Substitutions in a minibinder for a Streptomyces arabinose-binding domain protein

The target is an alpha-L-arabinofuranosidase B arabinose-binding domain-containing protein from Streptomyces.

Target sequence: MVEMVNLQSFNRQDMYIQSHNFEGELNPFDPNRKSRFVFQVERGNAFDGTETAPTVRFKSVRLDEGNFYLRHRNFRLYLEAWNPPAPVDGFLDDSLYFLRGGKAGNVDAGWVSLQSFNFRDRWIRHRDYHVYVESLGVNPASAKEDATFKMVPTSWFFLEP

Starting binder sequence: KLTEDEIDNLFMERLKEFQKFITDLYLDLKEEGVSPEITKKILDKEIELFIKNFQKEVKERNQ

The predicted pose of the binder on its target:
């Protein structure tokens, strides 16, 4: 089964994570660029130091060559190939995120936060319409809300009435 | 080699074709009385095939 989602911001609920120019950005949904806003979810489990916890990776629906995933590099979120002739150093860990209850909002309403597997103090978050993977101590006033998203099942495969 | 914008434009073109197909399929299954559970499995399979076929097309055009 293929799971495809849009990543909705908690504190900018009209906005979603997109991949544009191979970078993670936060923007209003663009119906002329739908594929930039859809990610295929790959679920797994990993040991977090105490217990086995659920994980996710986010794969591009547009590109298959090299298997493009959202990954962090230098605190920024990028869309990069996993499978060139050899994997880029650290890519497997850089693309892996623990699926946690939201730093803001209610988990029962679907709000989650995405903790870096290899940098446990860092979270996927937006800032100035860019998407980073960084500690919540950076720009802390809204950091918990900035780091909270909803994985919304995409519904745009059908004709609108 | 296709640019990002060309890939996005191609995706929208193929999506329009697929939307017509998948919507017609959904309506046909409902008219025939197929259960919602079976309908979902059939539609999910077609969506998976659409994505796979699109990625294959991009790969082929980049060769």
């Amino acid at each position: 089964m293929v799971e495809m989602v849009n990543l909705q911001s908690f504190n900018r609920q009209d906005m979603y994570i997109q991949s544009h120019n191979f970078e993670g950005e936060l923007n209003p949904f663009d119906p002329n660029r739908k594929s930039r806003f859809v990610f295929q979810v790959e679920r797994g489990n990993a040991f977090d130091g105490t217990e086995t916890a659920p994980t996710v990776r986010f794969k591009s629906v547009r590109l298959d060559e090299g298997n493009f995933y959202l990954r962090h590099r230098n605190f920024r979120l990028y869309l990069e190939a996993w499978n060139p002739p050899a994997p880029v150093d650290g890519f497997l860990d850089d693309s892996l995120y623990f699926l946690r209850g939201g730093k803001a909002g209610n988990v029962d309403a679907g709000w989650v936060s995405l903790q870096s597997f290899n940098f446990r103090d860092r979270w996927i978050r937006h800032r100035d319409y860019h998407v980073y993977v960084e500690s919540l101590g950076v720009n802390p006033a809204s950091a918990k809300e900035d780091a909270t998203f909803k994985m919304v099942p995409t519904s745009w495969f059908f004709l609108e009435p | 080699k296709l640019t990002e914008d060309e890939i996005d434009n191609l995706f929208m073109e193929r999506l329009k074709e697929f939307q017509k197909f998948i919507t017609d399929l959904y309506l046909d299954l409902k008219e025939e009385g197929v259960s919602p559970e079976i309908t979902k499995k059939i539609l999910d399979k077609e969506i998976e095939l659409f994505i796979k076929n699109f990625q294959k097309e991009v790969k082929e055009r980049n060769q």

All structures and outcomes here are computed rather than measured, so real binding may differ.

Variant 1. What does F50E/Q55F do in the binder's second helix? Neither original residue has assignable contacts, because the starting design cannot be reliably placed on the target. Result: The variant ranks lower than the start, which remains the running best. Its placement is also uncertain, so contacts cannot explain the decline.

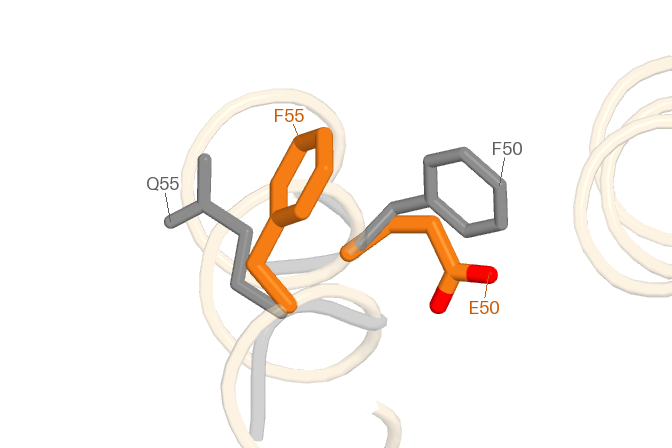
Binder substitutions F50E/Q55F, with old side chains in gray and new ones in orange; target residues, blue in close-ups, are too distant to be drawn here. Dashes in these pictures mark polar contacts in a single prediction; the discussion ignores those that don't recur across predictions.

Variant 2. How does the binder respond to D8L, which trades a negative charge in the first helix for a hydrophobic side chain? D8 has no known partner at this stage. Result: The substitution is computed to be unfavorable and is dropped. No dependable binding mode emerges to suggest why.

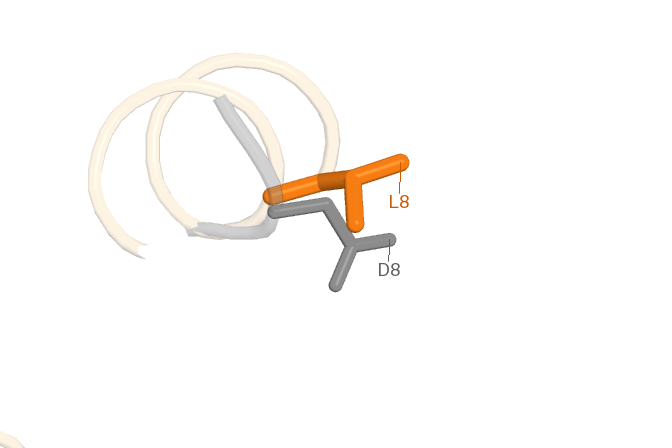
Binder substitution D8L, with no target residue near enough to be drawn.

Variant 3. What about D8E/I22H, which lengthens that acidic side chain and puts a polar ring farther along the first helix? The partners of binder D8 and I22 are undefined in the running best. Result: This pair ranks lower, and the start is retained. The complex remains uncertain, and the effects of the two substitutions cannot be separated.

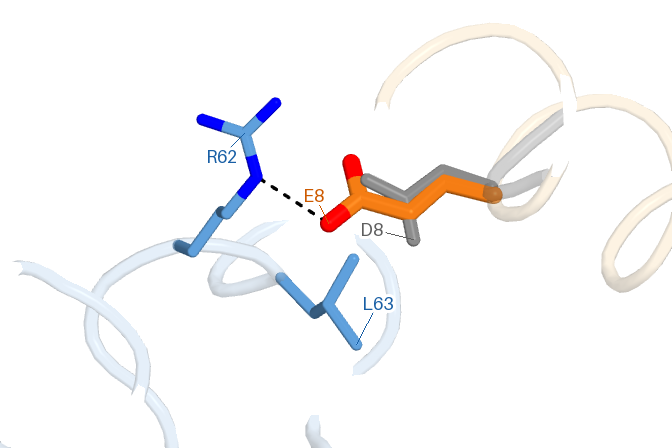
Binder substitution D8E with target R62 and L63, the old binder overlaid on the new pose.

Variant 4. What follows from M12E/I22T, which makes two hydrophobic positions in the first helix polar? Again, no contacts can be assigned to the old residues. Result: The variant ranks higher and becomes the running best, now with a well-defined position on the target. Binder E12 rests against target N32 and K34, forming a salt bridge with K34 and a hydrogen bond to its backbone. Binder T22 hydrogen-bonds to the backbone of target F157 and touches F158. These polar interactions plausibly set the register of the helix, though neither substitution can be credited alone.

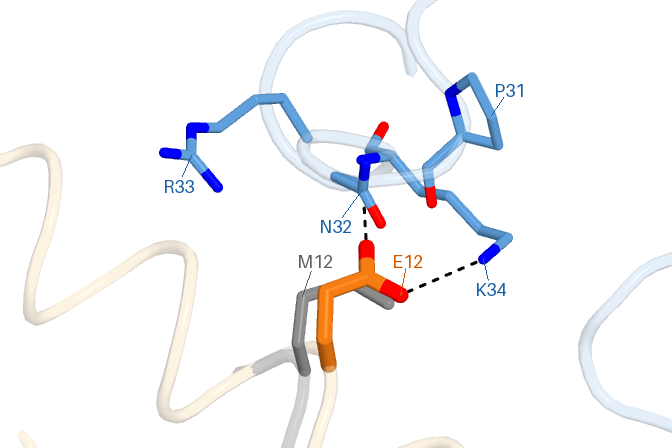
Binder substitution M12E with target P31, N32, R33 and K34.

Variant 5. What happens with F11I, which exchanges an aromatic ring for a branched aliphatic group? In the running best, F11 of the binder's first helix lies against target S35 and W156. Result: The variant ranks far lower, and F11 stays. The binder no longer has a reliable placement, perhaps because isoleucine cannot reproduce the broad, flat surface that phenylalanine offers the tryptophan.

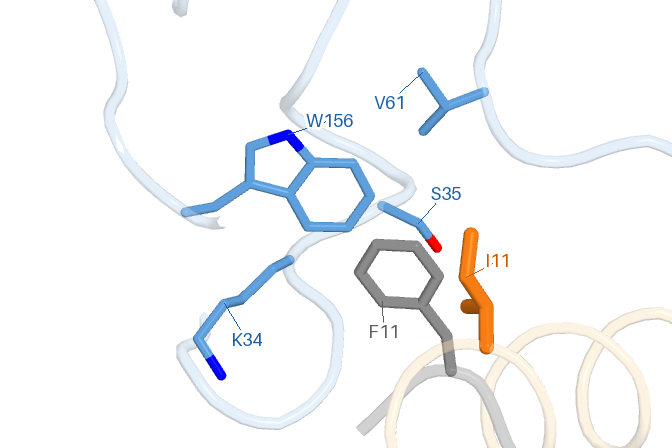
Binder substitution F11I with target K34, S35, V61 and W156.

Variant 6. How does F11L compare? Leucine branches farther from the backbone than isoleucine and generally suits helices better, and it replaces the same ring beside target S35 and W156. Result: It is computed to be strongly unfavorable and is discarded. The binding mode again becomes uncertain, suggesting that hydrophobicity and helix preference are not enough at this position.

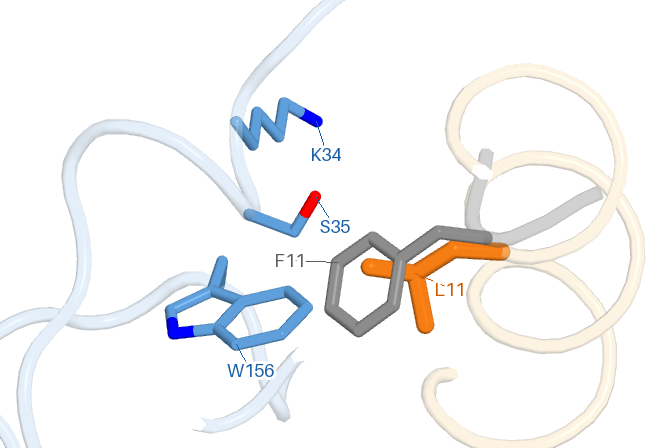
Binder substitution F11L with target K34, S35 and W156.

Variant 7. What is the effect of I47S, which puts a small polar residue in the second helix? Binder I47 contacts target F157. Result: The variant ranks lower, leaving the running best unchanged. S47 still reaches F157, and binder Y26 now meets target F158, but binder E4 loses its packing against target R62, as does binder Q19 against F158. Serine probably gives the aromatic patch too little nonpolar surface, letting the binder shift.

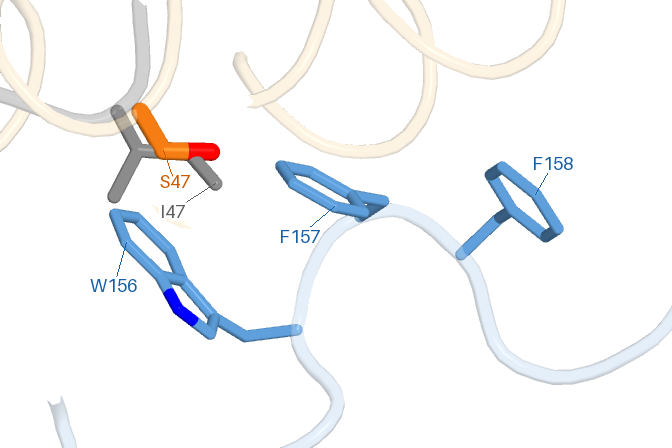
Binder substitution I47S with target W156, F157 and F158.

Variant 8. Where does Q19Y/E48L land, with a substitution in each helix? Binder Q19 hydrogen-bonds to the backbone of target W156 and lies along F158 and L159, while binder E48 touches target V2. Result: It ranks below the running best and is set aside. No trustworthy complex is predicted. Tyrosine may be unable to preserve the glutamine's backbone hydrogen bond, but the change at position 48 could also be responsible.

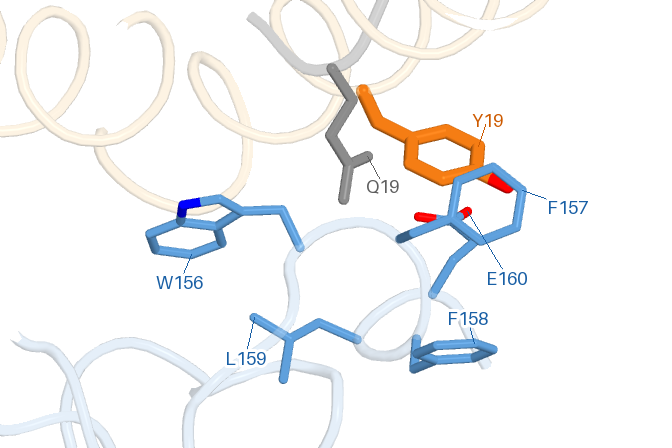
Binder substitution Q19Y with target W156, F157, F158, L159 and E160.

Variant 9. What comes of I7D/I51W, which adds a charge to the first helix and a large ring to the second? Binder I7 touches target R62, and binder I51 sits among target M4, V61 and F157. Result: The pair is computed to be highly unfavorable and is not kept. The binder's position becomes unclear. Aspartate might have paired with the arginine, but it gives up nonpolar contact, and tryptophan may overfill the space around position 51. Either could account for the loss.

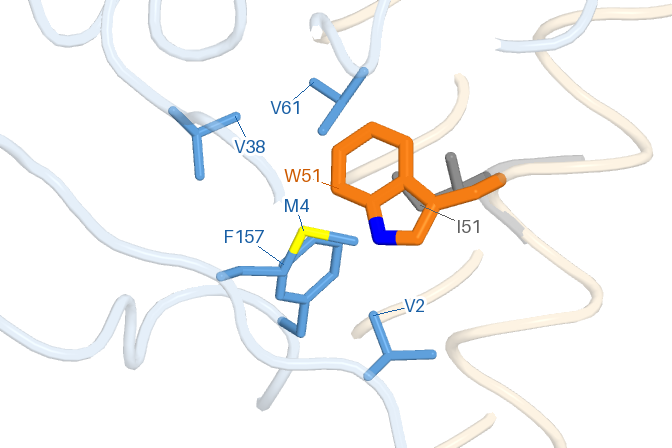
Binder substitution I51W with target V2, M4, V38, V61 and F157, the variant overlaid on the earlier design's pose.

Variant 10. And F11Q, which offers an amide capable of hydrogen bonding where the binder's ring meets target S35 and W156? Result: This variant ranks far lower and has no dependable placement, so F11 is retained. With isoleucine, leucine and glutamine all faring poorly, the likeliest reading is that this site depends on the size and aromatic face of phenylalanine.

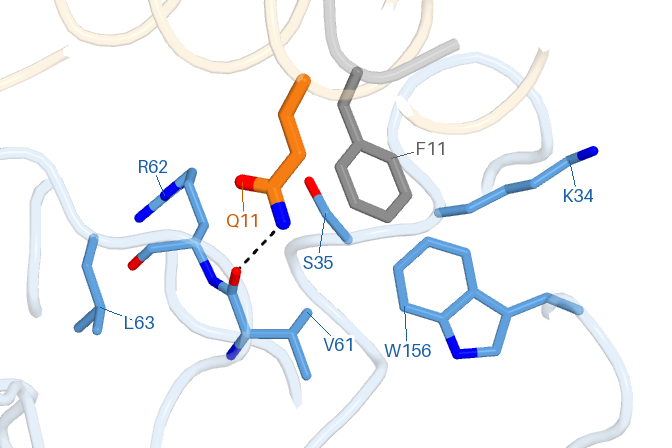
Binder substitution F11Q with target K34, S35, V61, R62, L63 and W156.

Variant 11. How does K16R fare, keeping a positive charge in the first helix while changing its shape? Binder K16 has no persistent contact with the target. Result: The variant ranks about the same, and the running best keeps lysine. Arginine finds no lasting partner either, as might be expected of a position exposed to solvent.

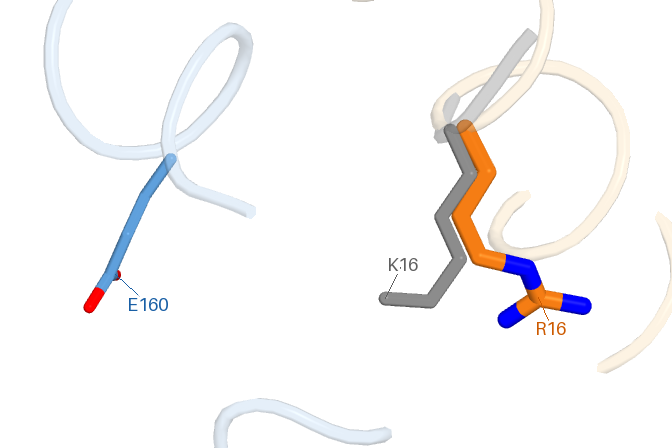
Binder substitution K16R with target E160.

Variant 12. What does Y26L do near the end of the first helix? Binder Y26 does not consistently touch the target. Result: The substitution is computed to be favorable and joins the running best. L26 also lacks a regular target contact, although a salt bridge appears elsewhere, between binder K59 and target E65. Local contacts do not explain the gain; leucine may stabilize the helix or adjust how the two helices fit together.

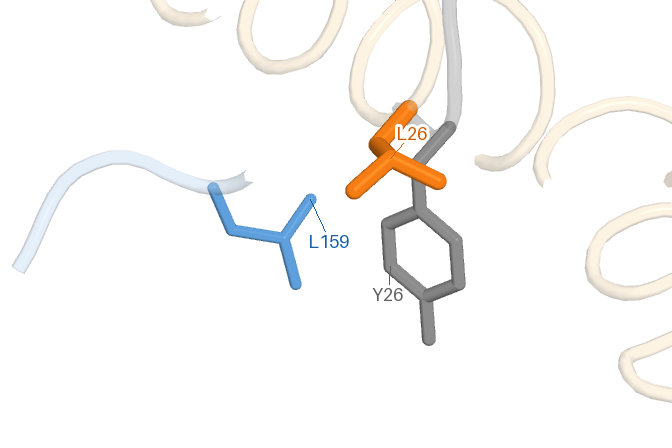
Binder substitution Y26L with target L159.

Variant 13. What if I47V shortens this second-helix side chain by one carbon while keeping it hydrophobic? In the current running best, binder I47 leans on target F158. Result: The variant ranks lower and is not adopted. V47 meets target W156 instead, as does binder F18, and binder N9 gains a hydrogen bond to target R33. However, binder Q19 loses contact with target L159, and binder I51 with target V61. In this setting, the smaller residue seems to rearrange the interface at a net cost.

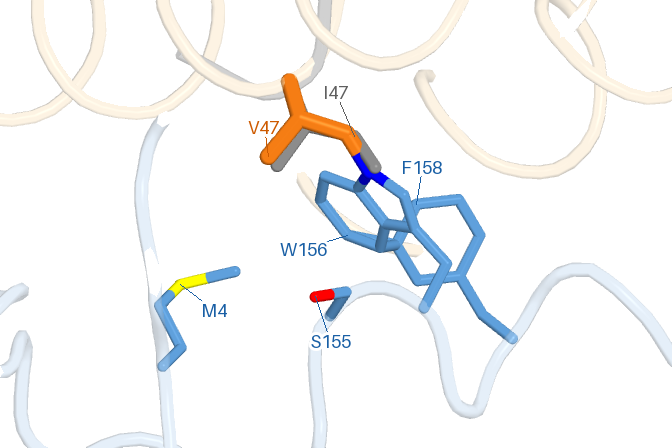
Binder substitution I47V with target M4, S155, W156 and F158.

Variant 14. What is the consequence of I7L, which moves a branch without changing the side chain's size? Binder I7 lies against target R62. Result: This variant ranks higher and takes over as the running best. L7 keeps the contact with R62, while binder D8 loses a hydrogen bond to target S35. The contacts offer no clear reason for the improvement, though leucine's greater preference for helices may contribute.

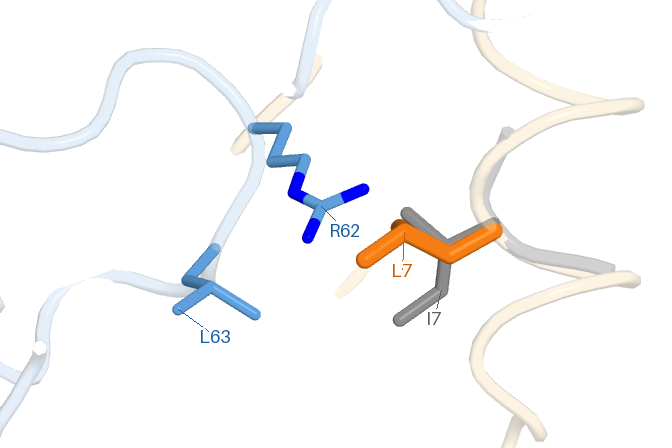
Binder substitution I7L with target R62 and L63.

Variant 15. How does D44M/I47V play out on neighboring turns of the second helix? Binder D44 only grazes target M1 and V2, while binder I47 now contacts target F157 and F158. Result: The pair is computed to be favorable, and both substitutions are carried forward. M44 settles against target M1, V2 and F158, and V47 against target M4, F157 and F158. Binder F18 gains contact with target F158 and binder K59 with target D64, while binder T22 loses its hydrogen bond to the F157 backbone. Methionine plausibly suits this nonpolar patch better than aspartate. Since I47V alone ranks lower in an earlier background, M44 may offset or complement the smaller valine, but D44M is not tested alone.

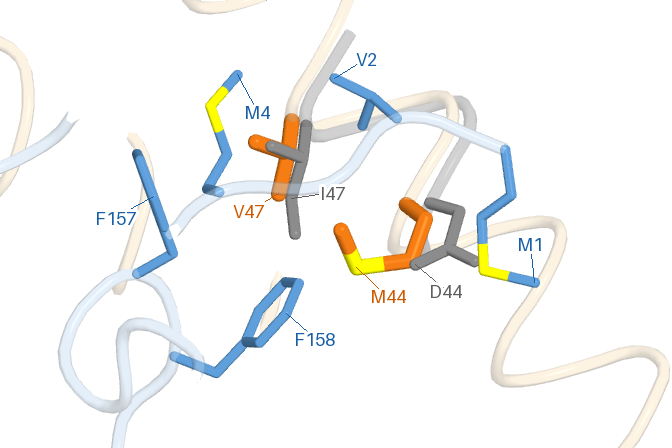
Binder substitutions D44M/I47V with target M1, V2, M4, F157 and F158.

Variant 16. What happens when F54L replaces a ring in the second helix with a smaller aliphatic group? Binder F54 rests on target R62. Result: The variant ranks higher and becomes the running best. L54 contacts target L63, as do binder L10 and F11, and binder L7 reaches target D64. Binder E4 gives up its contact with target H20 and its hydrogen bond to the N21 backbone, and binder D5 loses a salt bridge with target R36. Leucine appears to let a hydrophobic cluster close around L63, which may outweigh those losses.

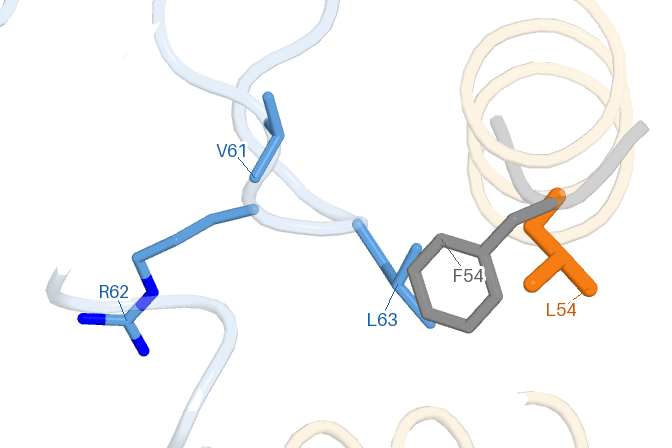
Binder substitution F54L with target V61, R62 and L63.

The best design overall carries I7L/M12E/I22T/Y26L/D44M/I47V/F54L. It ranks far higher than the start, and its interface is predicted with confidence.

Final binder sequence: KLTEDELDNLFEERLKEFQKFTTDLLLDLKEEGVSPEITKKILMKEVELFIKNLQKEVKERNQ

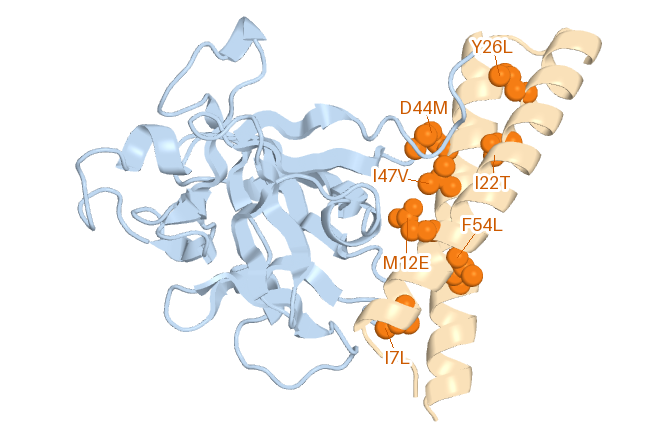
The whole final complex, with the target in pale blue, the binder in pale orange and side chains that differ from the start as orange spheres.

So what does this target want from a binder? The predictions favor a hydrophobic face spanning both helices. Binder position 11 calls for phenylalanine, set against target S35, L63 and W156. Binder L15, F18, L43, V47, F50 and I51 cover the target's aromatic stretch from W156 to F158, and methionine at binder position 44 extends the face to target M1, V2 and M4. Around target L63, leucine is preferred to phenylalanine at binder position 54, alongside L10 and V58. Leucine is also favored at binder positions 7 and 26, possibly for the sake of the binder's own fold.

Around that face, the favored design has matched polar groups. Acidic binder residues at positions 4, 5, 8 and 12 form salt bridges with the basic patch of target R33, K34, R36 and R62. Glutamines at binder positions 19 and 55 hydrogen-bond to the target backbone at W156 and R62, respectively. Many of these roles are read from the modelled complex without being tested singly.

The predictions argue against aliphatic or amide replacements for binder F11, and against shrinking position 47 on its own, since valine there is favored only together with M44. Bulky rings at binder positions 19 and 51 also deserve caution, although each is tried only alongside another substitution.